Interviewer: The target is the bacillithiol system redox-active protein YtxJ, from a Flavobacteriales bacterium.

Target sequence: MKWIALKNISDLDKIKDDSKYNPQFIFKHSTRCSISNIVMSRFESTYDLSSLSVYFLDLLNYRDLSNKIAYDFQVKHESPQLLVIHNRICNLHSSHTNINQLNLLD

Starting minibinder: SRKERMMAYMERAFEKMQRLMQQAESLSGEAQELFSLLRIALTSFISDESEDEDEQEDSFSSFLSILQQLAAAINQ

This is the structural model for those sequences.
Amino acid sequence: MKWIALKNISDLDKIKDDSKYNPQFIFKHSTRCSISNIVMSRFESTYDLSSLSVYFLDLLNYRDLSNKIAYDFQVKHESPQLLVIHNRICNLHSSHTNINQLNLLD
Amino acid sequence: SRKERMMAYMERAFEKMQRLMQQAESLSGEAQELFSLLRIALTSFISDESEDEDEQEDSFSSFLSILQQLAAAINQ
């Protein structure tokens, strides 16, 4: 799995635009949080998303962008949190250890 | 302080779950895993000296999510 950094509004605009053609994944992650690290590690080992666009958002540095994502997609901010964007909307979101229990069949 | 109130709640909740786990005749692997994650969440929160209130709130919310799942798993 190859992570793409989500750092600014321009990156978010690209995610929204690209989501018209294939689903875009946003993983909100805190590098200082042990639970967030465990969940992210399990996500990487559980799902084969190598053909898809998978973004990580570093919550320590980009909290304002996380809040914008919550507003734009109408999904309450949580950490860790996975959002799946398709056709410019969030059609699936999951948080905390529930992320590791998702069925992400393509 | 808000962090001190969060820590006090987390410690009390962890102790309650520990007692319930000890009193159970049998425990699922799920319950044991969730208890392990609950301990990690608690110890990480206590040891983190960051004053970032947003990160503190996120960490507290993660503890609560695990706690809710553990309570459900024990009651199954």
């Amino acid at each position: 799995m190859k992570w793409i950094a989500l750092k600014n509004i321009s990156d978010l605009d690209k995610i929204k635009d690209d989501s018209k053609y294939n689903p875009q994944f946003i993983f909100k992650h805190s590098t200082r949080c042990s639970i967030s690290n465990i969940v992210m590690s399990r996500f990487e080992s559980t799902y084969d998303l190598s053909s898809l666009s998978v973004y990580f958002l570093d919550l320590l540095n980009y909290r304002d962008l996380s809040n914008k994502i919550a507003y734009d997609f109408q999904v309450k901010h949580e950490s860790p949190q996975l959002l799946v964007i398709h056709n410019r909307i969030c059609n699936l979101h999951s948080s905390h250890t529930n992320i590791n229990q998702l069925n992400l069949l393509d | 302080s808000r962090k001190e109130r969060m820590m006090a709640y987390m410690e009390r909740a962890f102790e309650k779950m520990q007692r319930l786990m000890q009193q159970a005749e049998s425990l699922s692997g799920e319950a044991q895993e969730l208890f392990s994650l609950l301990r990690i969440a608690l110890t990480s929160f206590i040891s983190d000296e960051s004053e970032d209130e947003d990160e503190q709130e996120d960490s507290f919310s993660s503890f609560l999510s695990i706690l809710q799942q553990l309570a459900a798993a024990i009651n199954q």

Designer: Every structure and outcome here is computed rather than measured, so real binding may differ.

Interviewer: Take S62Y. Ser62, on the binder's third helix, only grazes the target's Ile35, Ser79 and His96. Is this candidate a stronger binder?

Designer: No, it's predicted to be far weaker, and no reliable binding arrangement emerges. Tyrosine's large ring probably cannot fit among those residues. The starting design remains the parent sequence.

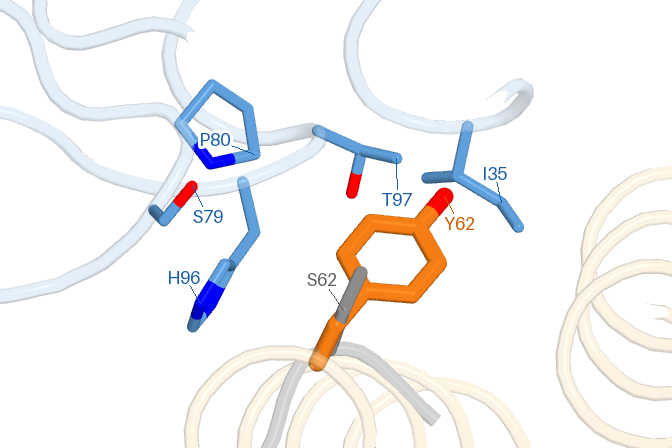
S62Y beside target Ile35, Ser79 and His96, with the old side chain gray, the new one orange and target residues blue. Each close-up shows one of several predicted models, with close polar atoms joined by dashes; a bond that most other predictions lack is treated as absent in the text.

Interviewer: The binder's Leu37, on its second helix, rests against the target's Ile35 and Ile38. How would L37M fare?

Designer: Likely worse than the parent sequence. Methionine keeps those contacts and also reaches target Thr97, so the contacts don't explain the decline. Perhaps branched, less flexible leucine fits the greasy patch more snugly.

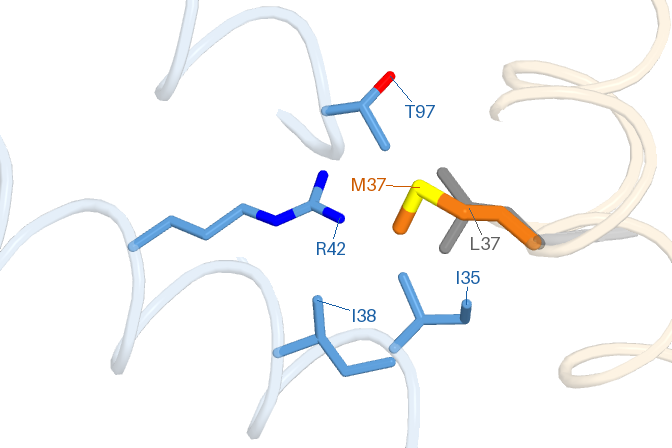
L37M with target Ile35, Ile38, Arg42 and Thr97.

Interviewer: Consider L37K+D48E+E55N. Besides Leu37, this changes the binder's loop residue Asp48, salt-bridged to target Arg32, and its third-helix Glu55, which hydrogen-bonds to target Ser30, leans on Leu60 and pairs with Arg63. How does recognition change?

Designer: It worsens sharply in the prediction, leaving no dependable complex. Lysine brings charge to a hydrophobic patch, and asparagine removes a charge facing Arg63. Either could hurt, but the swaps can't be judged separately.

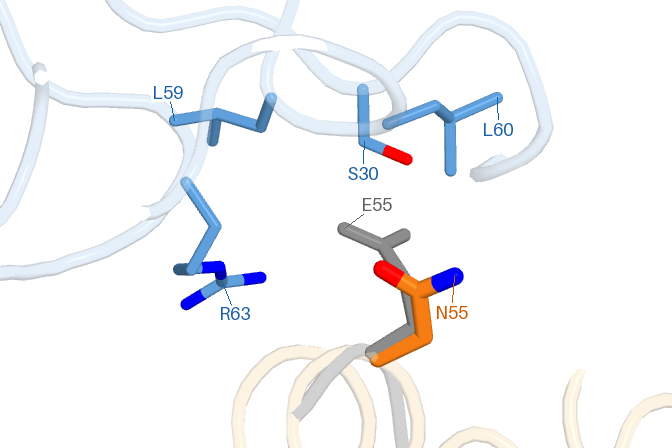
E55N, overlaid on the earlier design's pose, with target Ser30, Leu60 and Arg63.

Interviewer: Asp54, on the binder's third helix, lies against target Arg63. Does D54F bind more strongly?

Designer: No, the prediction is weaker binding. Phenylalanine hardly meets Arg63. Aromatic rings can stack on arginine, but here a small acid near the positive charge seems more useful.

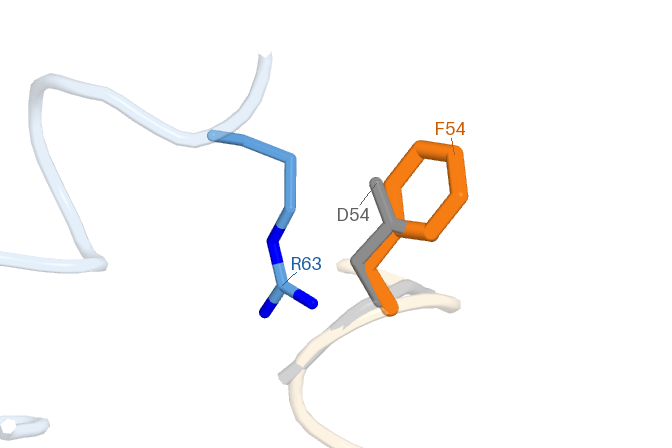
D54F with target Arg63.

Interviewer: One turn along, the binder's Asp58 forms a salt bridge with target Arg63, hydrogen-bonds to His77 and sits against Ser79. How would D58N compare with the parent sequence?

Designer: Likely far worse. Asparagine retains only the Ser79 contact. The binder's Asp52 and Asp54 now pair with Arg63, and its Ser62 settles against target Ile35, but that doesn't compensate. Since asparagine is nearly the same shape as aspartate, the charge is probably what matters.

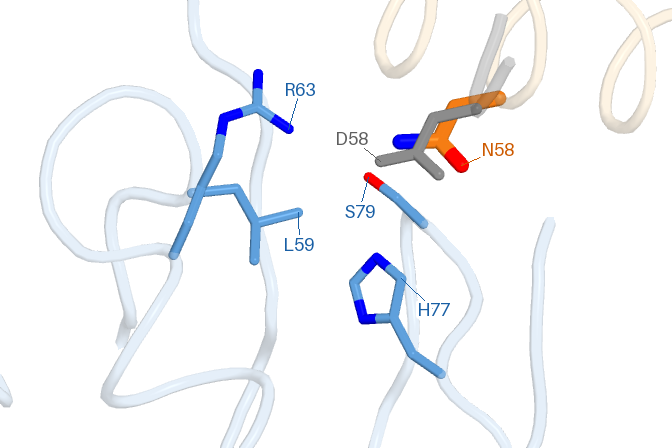
D58N with target Arg63, His77 and Ser79.

Interviewer: Further along that helix, the binder's Gln69 hydrogen-bonds to target Thr97. What does Q69N do to recognition?

Designer: Predicted recognition improves. Asparagine bonds to target Asn98 instead, and the binder's Ile66 gains packing against Thr97. The shorter amide may let the helix sit closer. This candidate becomes the parent sequence.

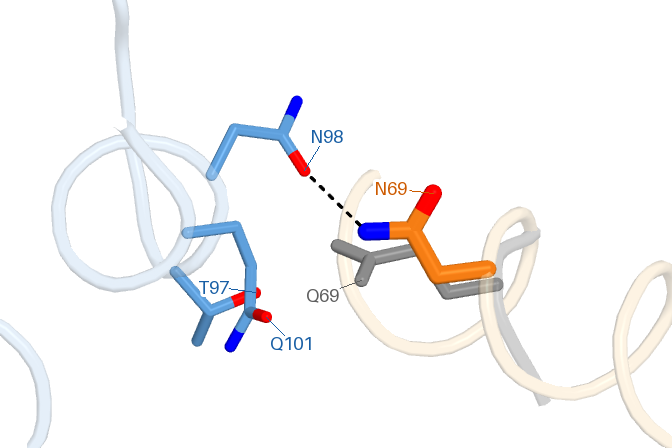
Q69N with target Thr97, Asn98 and Gln101.

Interviewer: The binder's Ser65, on the same helix, lies against target His96. Is S65K a stronger binder?

Designer: No, it's expected to be much weaker. Lysine still touches His96, but the binder's Ile66 loses its contact with Thr97. A long, charged side chain may push this stretch away from the target.

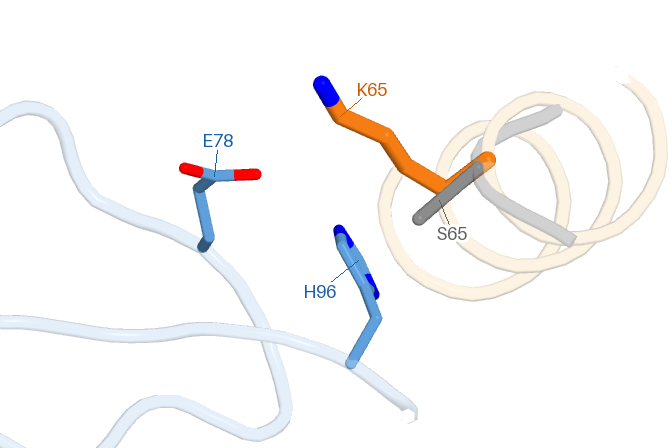
S65K with target Glu78 and His96.

Interviewer: In the binder, loop residue Ser50 brushes target Arg32, Ile66 packs against Ile35 and Thr97, and Asn69 bonds to Asn98. How would S50T+I66V+N69Y fare?

Designer: Likely far worse than the parent sequence. Thr50 stays marginal, and Tyr69 both bonds to and rests on Asn98. However, Val66 scarcely reaches its partners, and the binder's Leu37 loses Ile35. Looser packing around Ile35 is a plausible cause, though no swap is isolated.

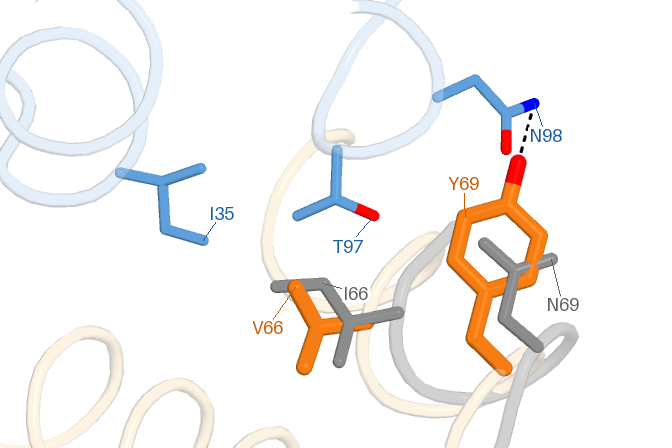
N69Y and I66V with target Ile35, Thr97 and Asn98.

Interviewer: Ile40, on the binder's second helix, contacts target Ile38. How does I40D alter recognition?

Designer: It worsens greatly in the model. Aspartate only skims target Ser34 and Ile38, and a hydrogen bond between the binder's Ser62 and target His96 disappears. Placing a charge against a hydrophobic surface probably costs hydration while offering little packing.

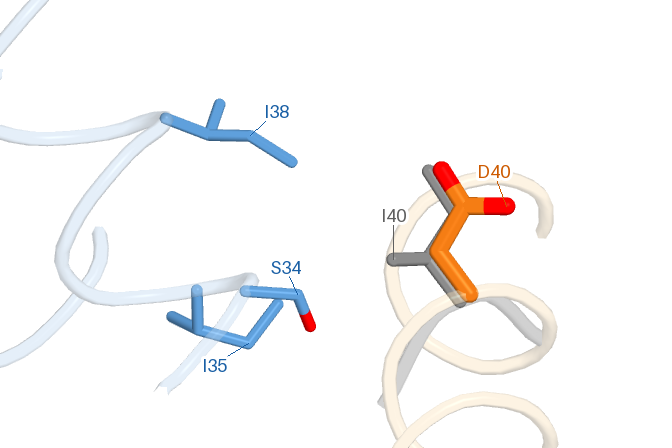
I40D with target Ser34, Ile35 and Ile38.

Interviewer: Back to the binder's Asn69 and its bond to target Asn98. Does N69T strengthen binding?

Designer: No, predicted binding weakens. Threonine makes no lasting contact with the target. It is polar too, but its hydroxyl probably falls short of where the amide reaches.

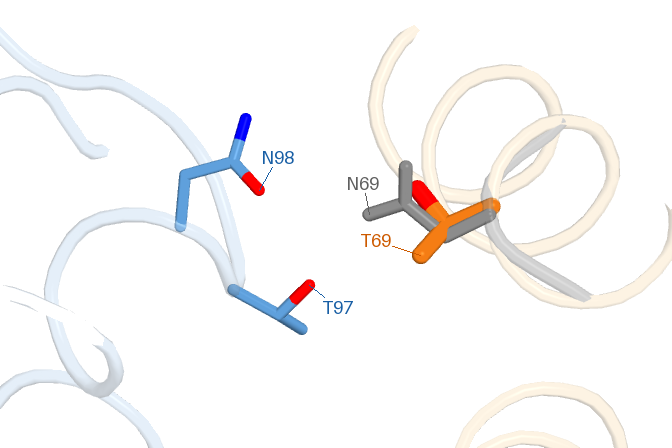
N69T with target Thr97 and Asn98.

Interviewer: What about L37M+E55A+S65A? The binder's Leu37 meets target Ile35 and Ile38, its Glu55 engages Ser30, Leu60 and Arg63, and its Ser65 touches His96. How would that fare?

Designer: Likely worse than the parent sequence. Met37 again adds Thr97, Ala55 rests on Arg32 and Leu60, Ala65 keeps His96, and the binder's Ser50 gains Arg32. But position 55 loses its polar links, and the binder's Ser44, Ser62 and Asn69 lose hydrogen bonds to target Ser34, His96 and Asn98, respectively. The added packing apparently can't replace them, though L37M was also unfavorable alone.

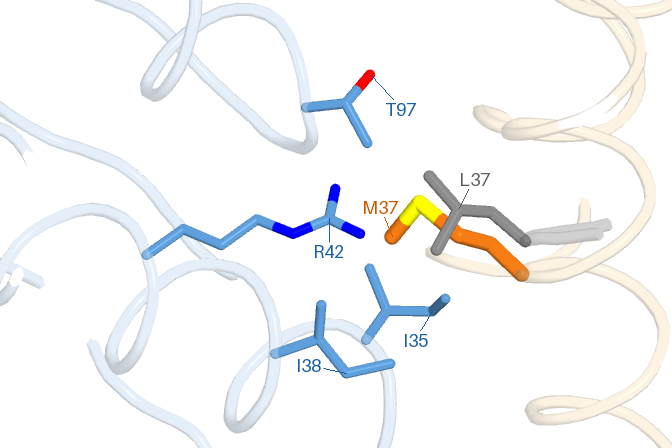
L37M with target Ile35, Ile38, Arg42 and Thr97.

Interviewer: Ser59, on the binder's third helix, makes only glancing contact with target Cys33. Does S59M change recognition?

Designer: Predicted recognition is essentially unchanged. Methionine packs against Cys33, the binder's Ile40 gains Ile35, and its Ser44 shifts its bond to Ser34's backbone. Meanwhile, binder Glu55 loses its salt bridge to Arg63, and Ser62 its bond to His96. Gains and losses seem to cancel, and the swap isn't kept.

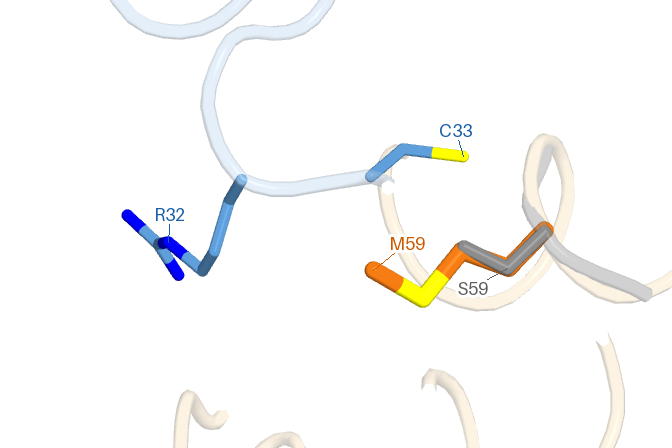
S59M with target Arg32 and Cys33.

Interviewer: L37F+I40M+D58E changes the binder's Leu37 and Ile40, which together cover target Ile35 and Ile38, and its Asp58, which meets Arg63, His77 and Ser79. Is it a stronger binder?

Designer: No, it's predicted to be far weaker, with no convincing docked structure. Each swap keeps the chemical class but changes size or shape, which suggests a tight fit matters somewhere among them. Which is responsible remains unclear.

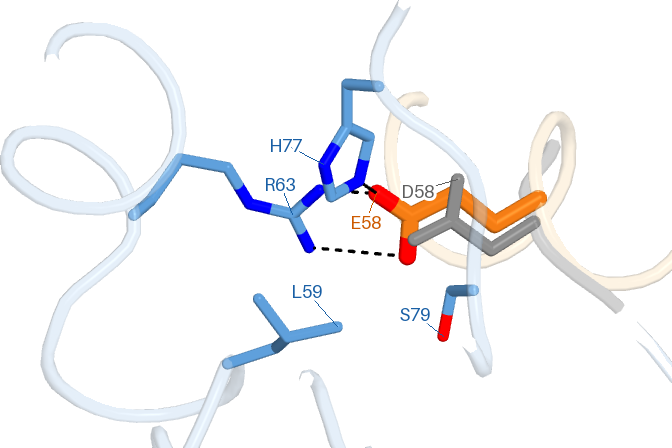
D58E with target Arg63, His77 and Ser79.

Interviewer: In the current parent sequence, Ser62 hydrogen-bonds to target His96 and the backbone of Ser79. How would S62V fare?

Designer: Likely better. Valine gives up those bonds but packs against Ile35 and His96. The binder's Ile40 also gains Ile35, and its Ser65 gains a hydrogen bond to His96. A compact hydrophobic group seems to fill a space too small for tyrosine. This becomes the parent sequence, carrying Q69N and S62V.

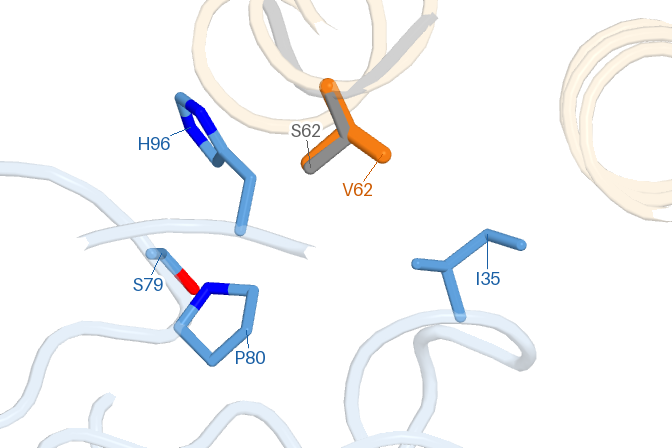
S62V with target Ile35, Ser79, Pro80 and His96.

Interviewer: The binder's Asp58 still holds target Arg63, His77 and Ser79. What does D58Y do to recognition?

Designer: Predicted recognition deteriorates badly, and the binder finds no settled placement. Tyrosine removes the charge, as asparagine did, and adds bulk that probably crowds this polar site.

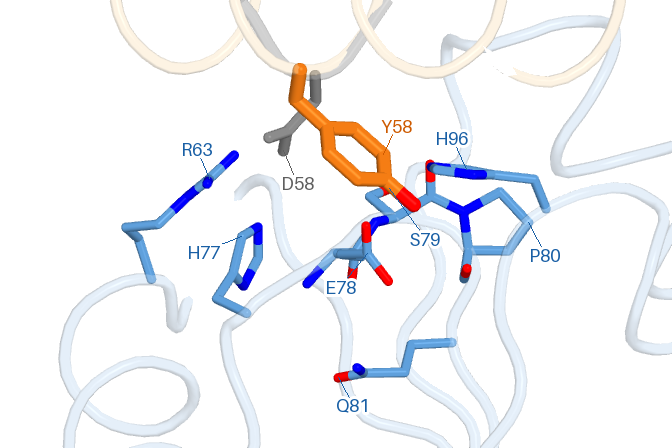
D58Y, overlaid on the earlier design's pose, with target Arg63, His77, Ser79 and their neighbors.

Interviewer: Leu20, on the binder's first helix, has no persistent contact with the target. Is L20V stronger?

Designer: No, it's expected to bind about as well. Valine makes no lasting contact either, so the interface probably doesn't notice. Leucine stays.

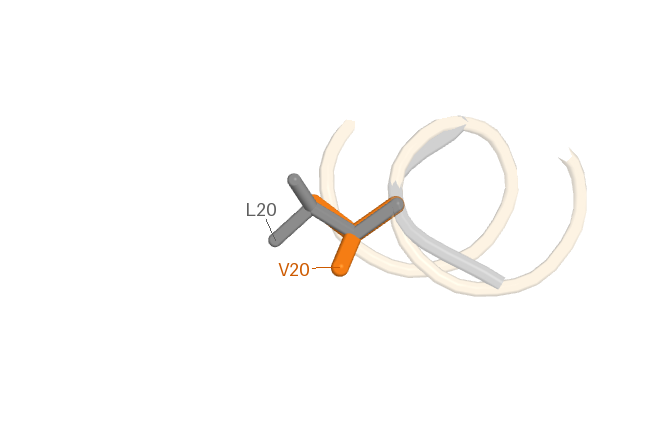
L20V, with no target residue close enough to be drawn.

Interviewer: Ser61, on the binder's third helix, just brushes target His96. How would S61D compare?

Designer: Likely on par with the parent sequence. Aspartate is equally peripheral, and its charge appears to find no firm partner. The swap isn't carried forward.

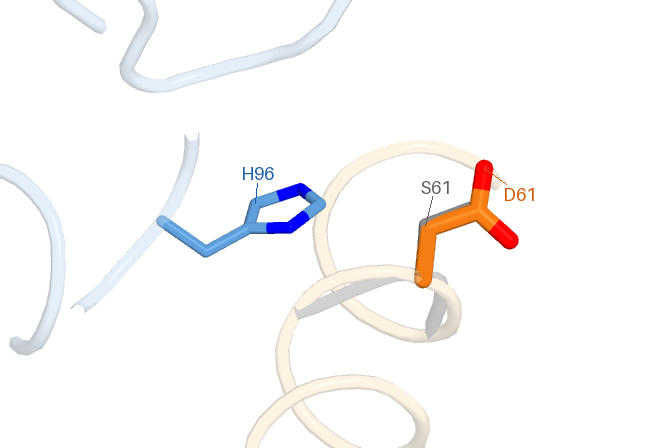
S61D with target His96.

Interviewer: Now Q18E+E33D+S44D. The binder's first-helix Gln18 has no stable target contact. On its second helix, Glu33 pairs with target Arg42 and Ser44 hydrogen-bonds to Ser34. How does recognition respond?

Designer: It improves in the prediction. Glu18 remains out of contact, and Asp33 keeps the salt bridge. Asp44 packs against Ser34 and hydrogen-bonds to both its side chain and backbone. A carboxylate is a good acceptor for such donors, making S44D a plausible contributor, but it isn't tested alone. All three swaps join the parent sequence.

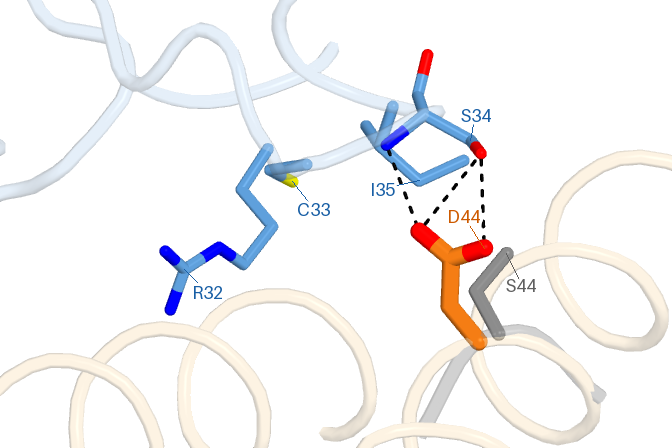
S44D with target Arg32, Cys33, Ser34 and Ile35.

Interviewer: In the binder, second-helix Ala41 sits against target Ile35, Glu55 engages Ser30, Leu60 and Arg63, and Ser61 grazes His96. Is A41L+E55R+S61N a stronger binder?

Designer: No, predicted binding is far weaker, and no trustworthy complex forms. Leucine may crowd Ile35, while arginine at 55 would face the like charge of Arg63. Their individual effects can't be separated.

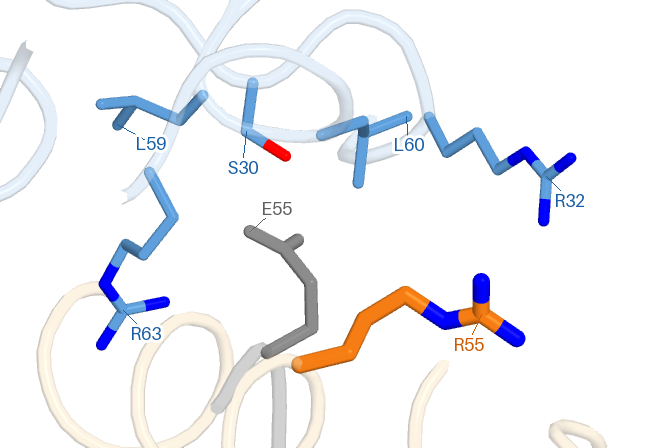
E55R with target Ser30, Arg32, Leu60 and Arg63.

Interviewer: Which design is best overall?

Designer: The one carrying Q18E+E33D+S44D+S62V+Q69N. It is predicted to be far better than the start, with a confidently modelled interface.

Final sequence: SRKERMMAYMERAFEKMERLMQQAESLSGEAQDLFSLLRIALTDFISDESEDEDEQEDSFSVFLSILQNLAAAINQ

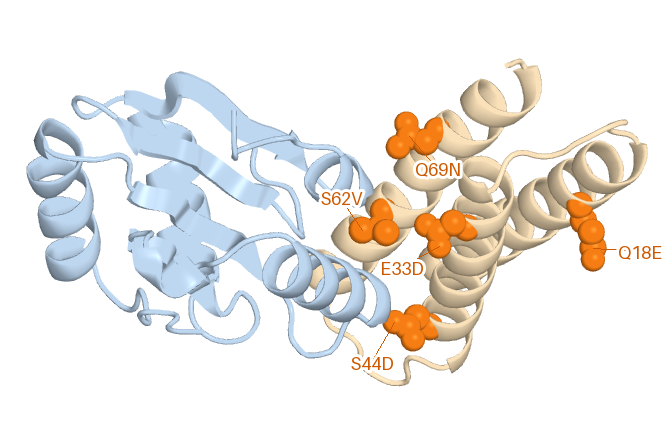
The final complex, with the target pale blue, the binder pale orange and side chains that differ from the start as orange spheres.

Interviewer: What does this target want from a binder?

Designer: The predictions favor closely fitted hydrophobic side chains around the target's Ile35 and Ile38, supplied by the binder's Leu37, Ile40, Ala41, Val62 and Ile66. Val62 also meets target His96, and Ile66 meets Thr97.

Around that patch, they favor acids. The binder's Asp58 bridges target Arg63 and His77, with Glu55 and Asp54 also facing Arg63. Its Asp33 pairs with Arg42, and its Asp44 bonds to Ser34, although those two arrived together. Small polar residues suit the remaining edge: binder Ser65 against His96, and Asn69, which in the final model bonds to both Thr97 and Asn98.

The predictions argue against removing the charge at binder position 58, adding one at 40, or placing a large ring at 54 or 62, lysine at 65, methionine at 37 or threonine at 69. The swaps tried alone at 20, 59 and 61 make little difference. An extra contact is not enough in itself: the favored candidates add contacts while preserving both the packing around Ile35 and the acids facing Arg63.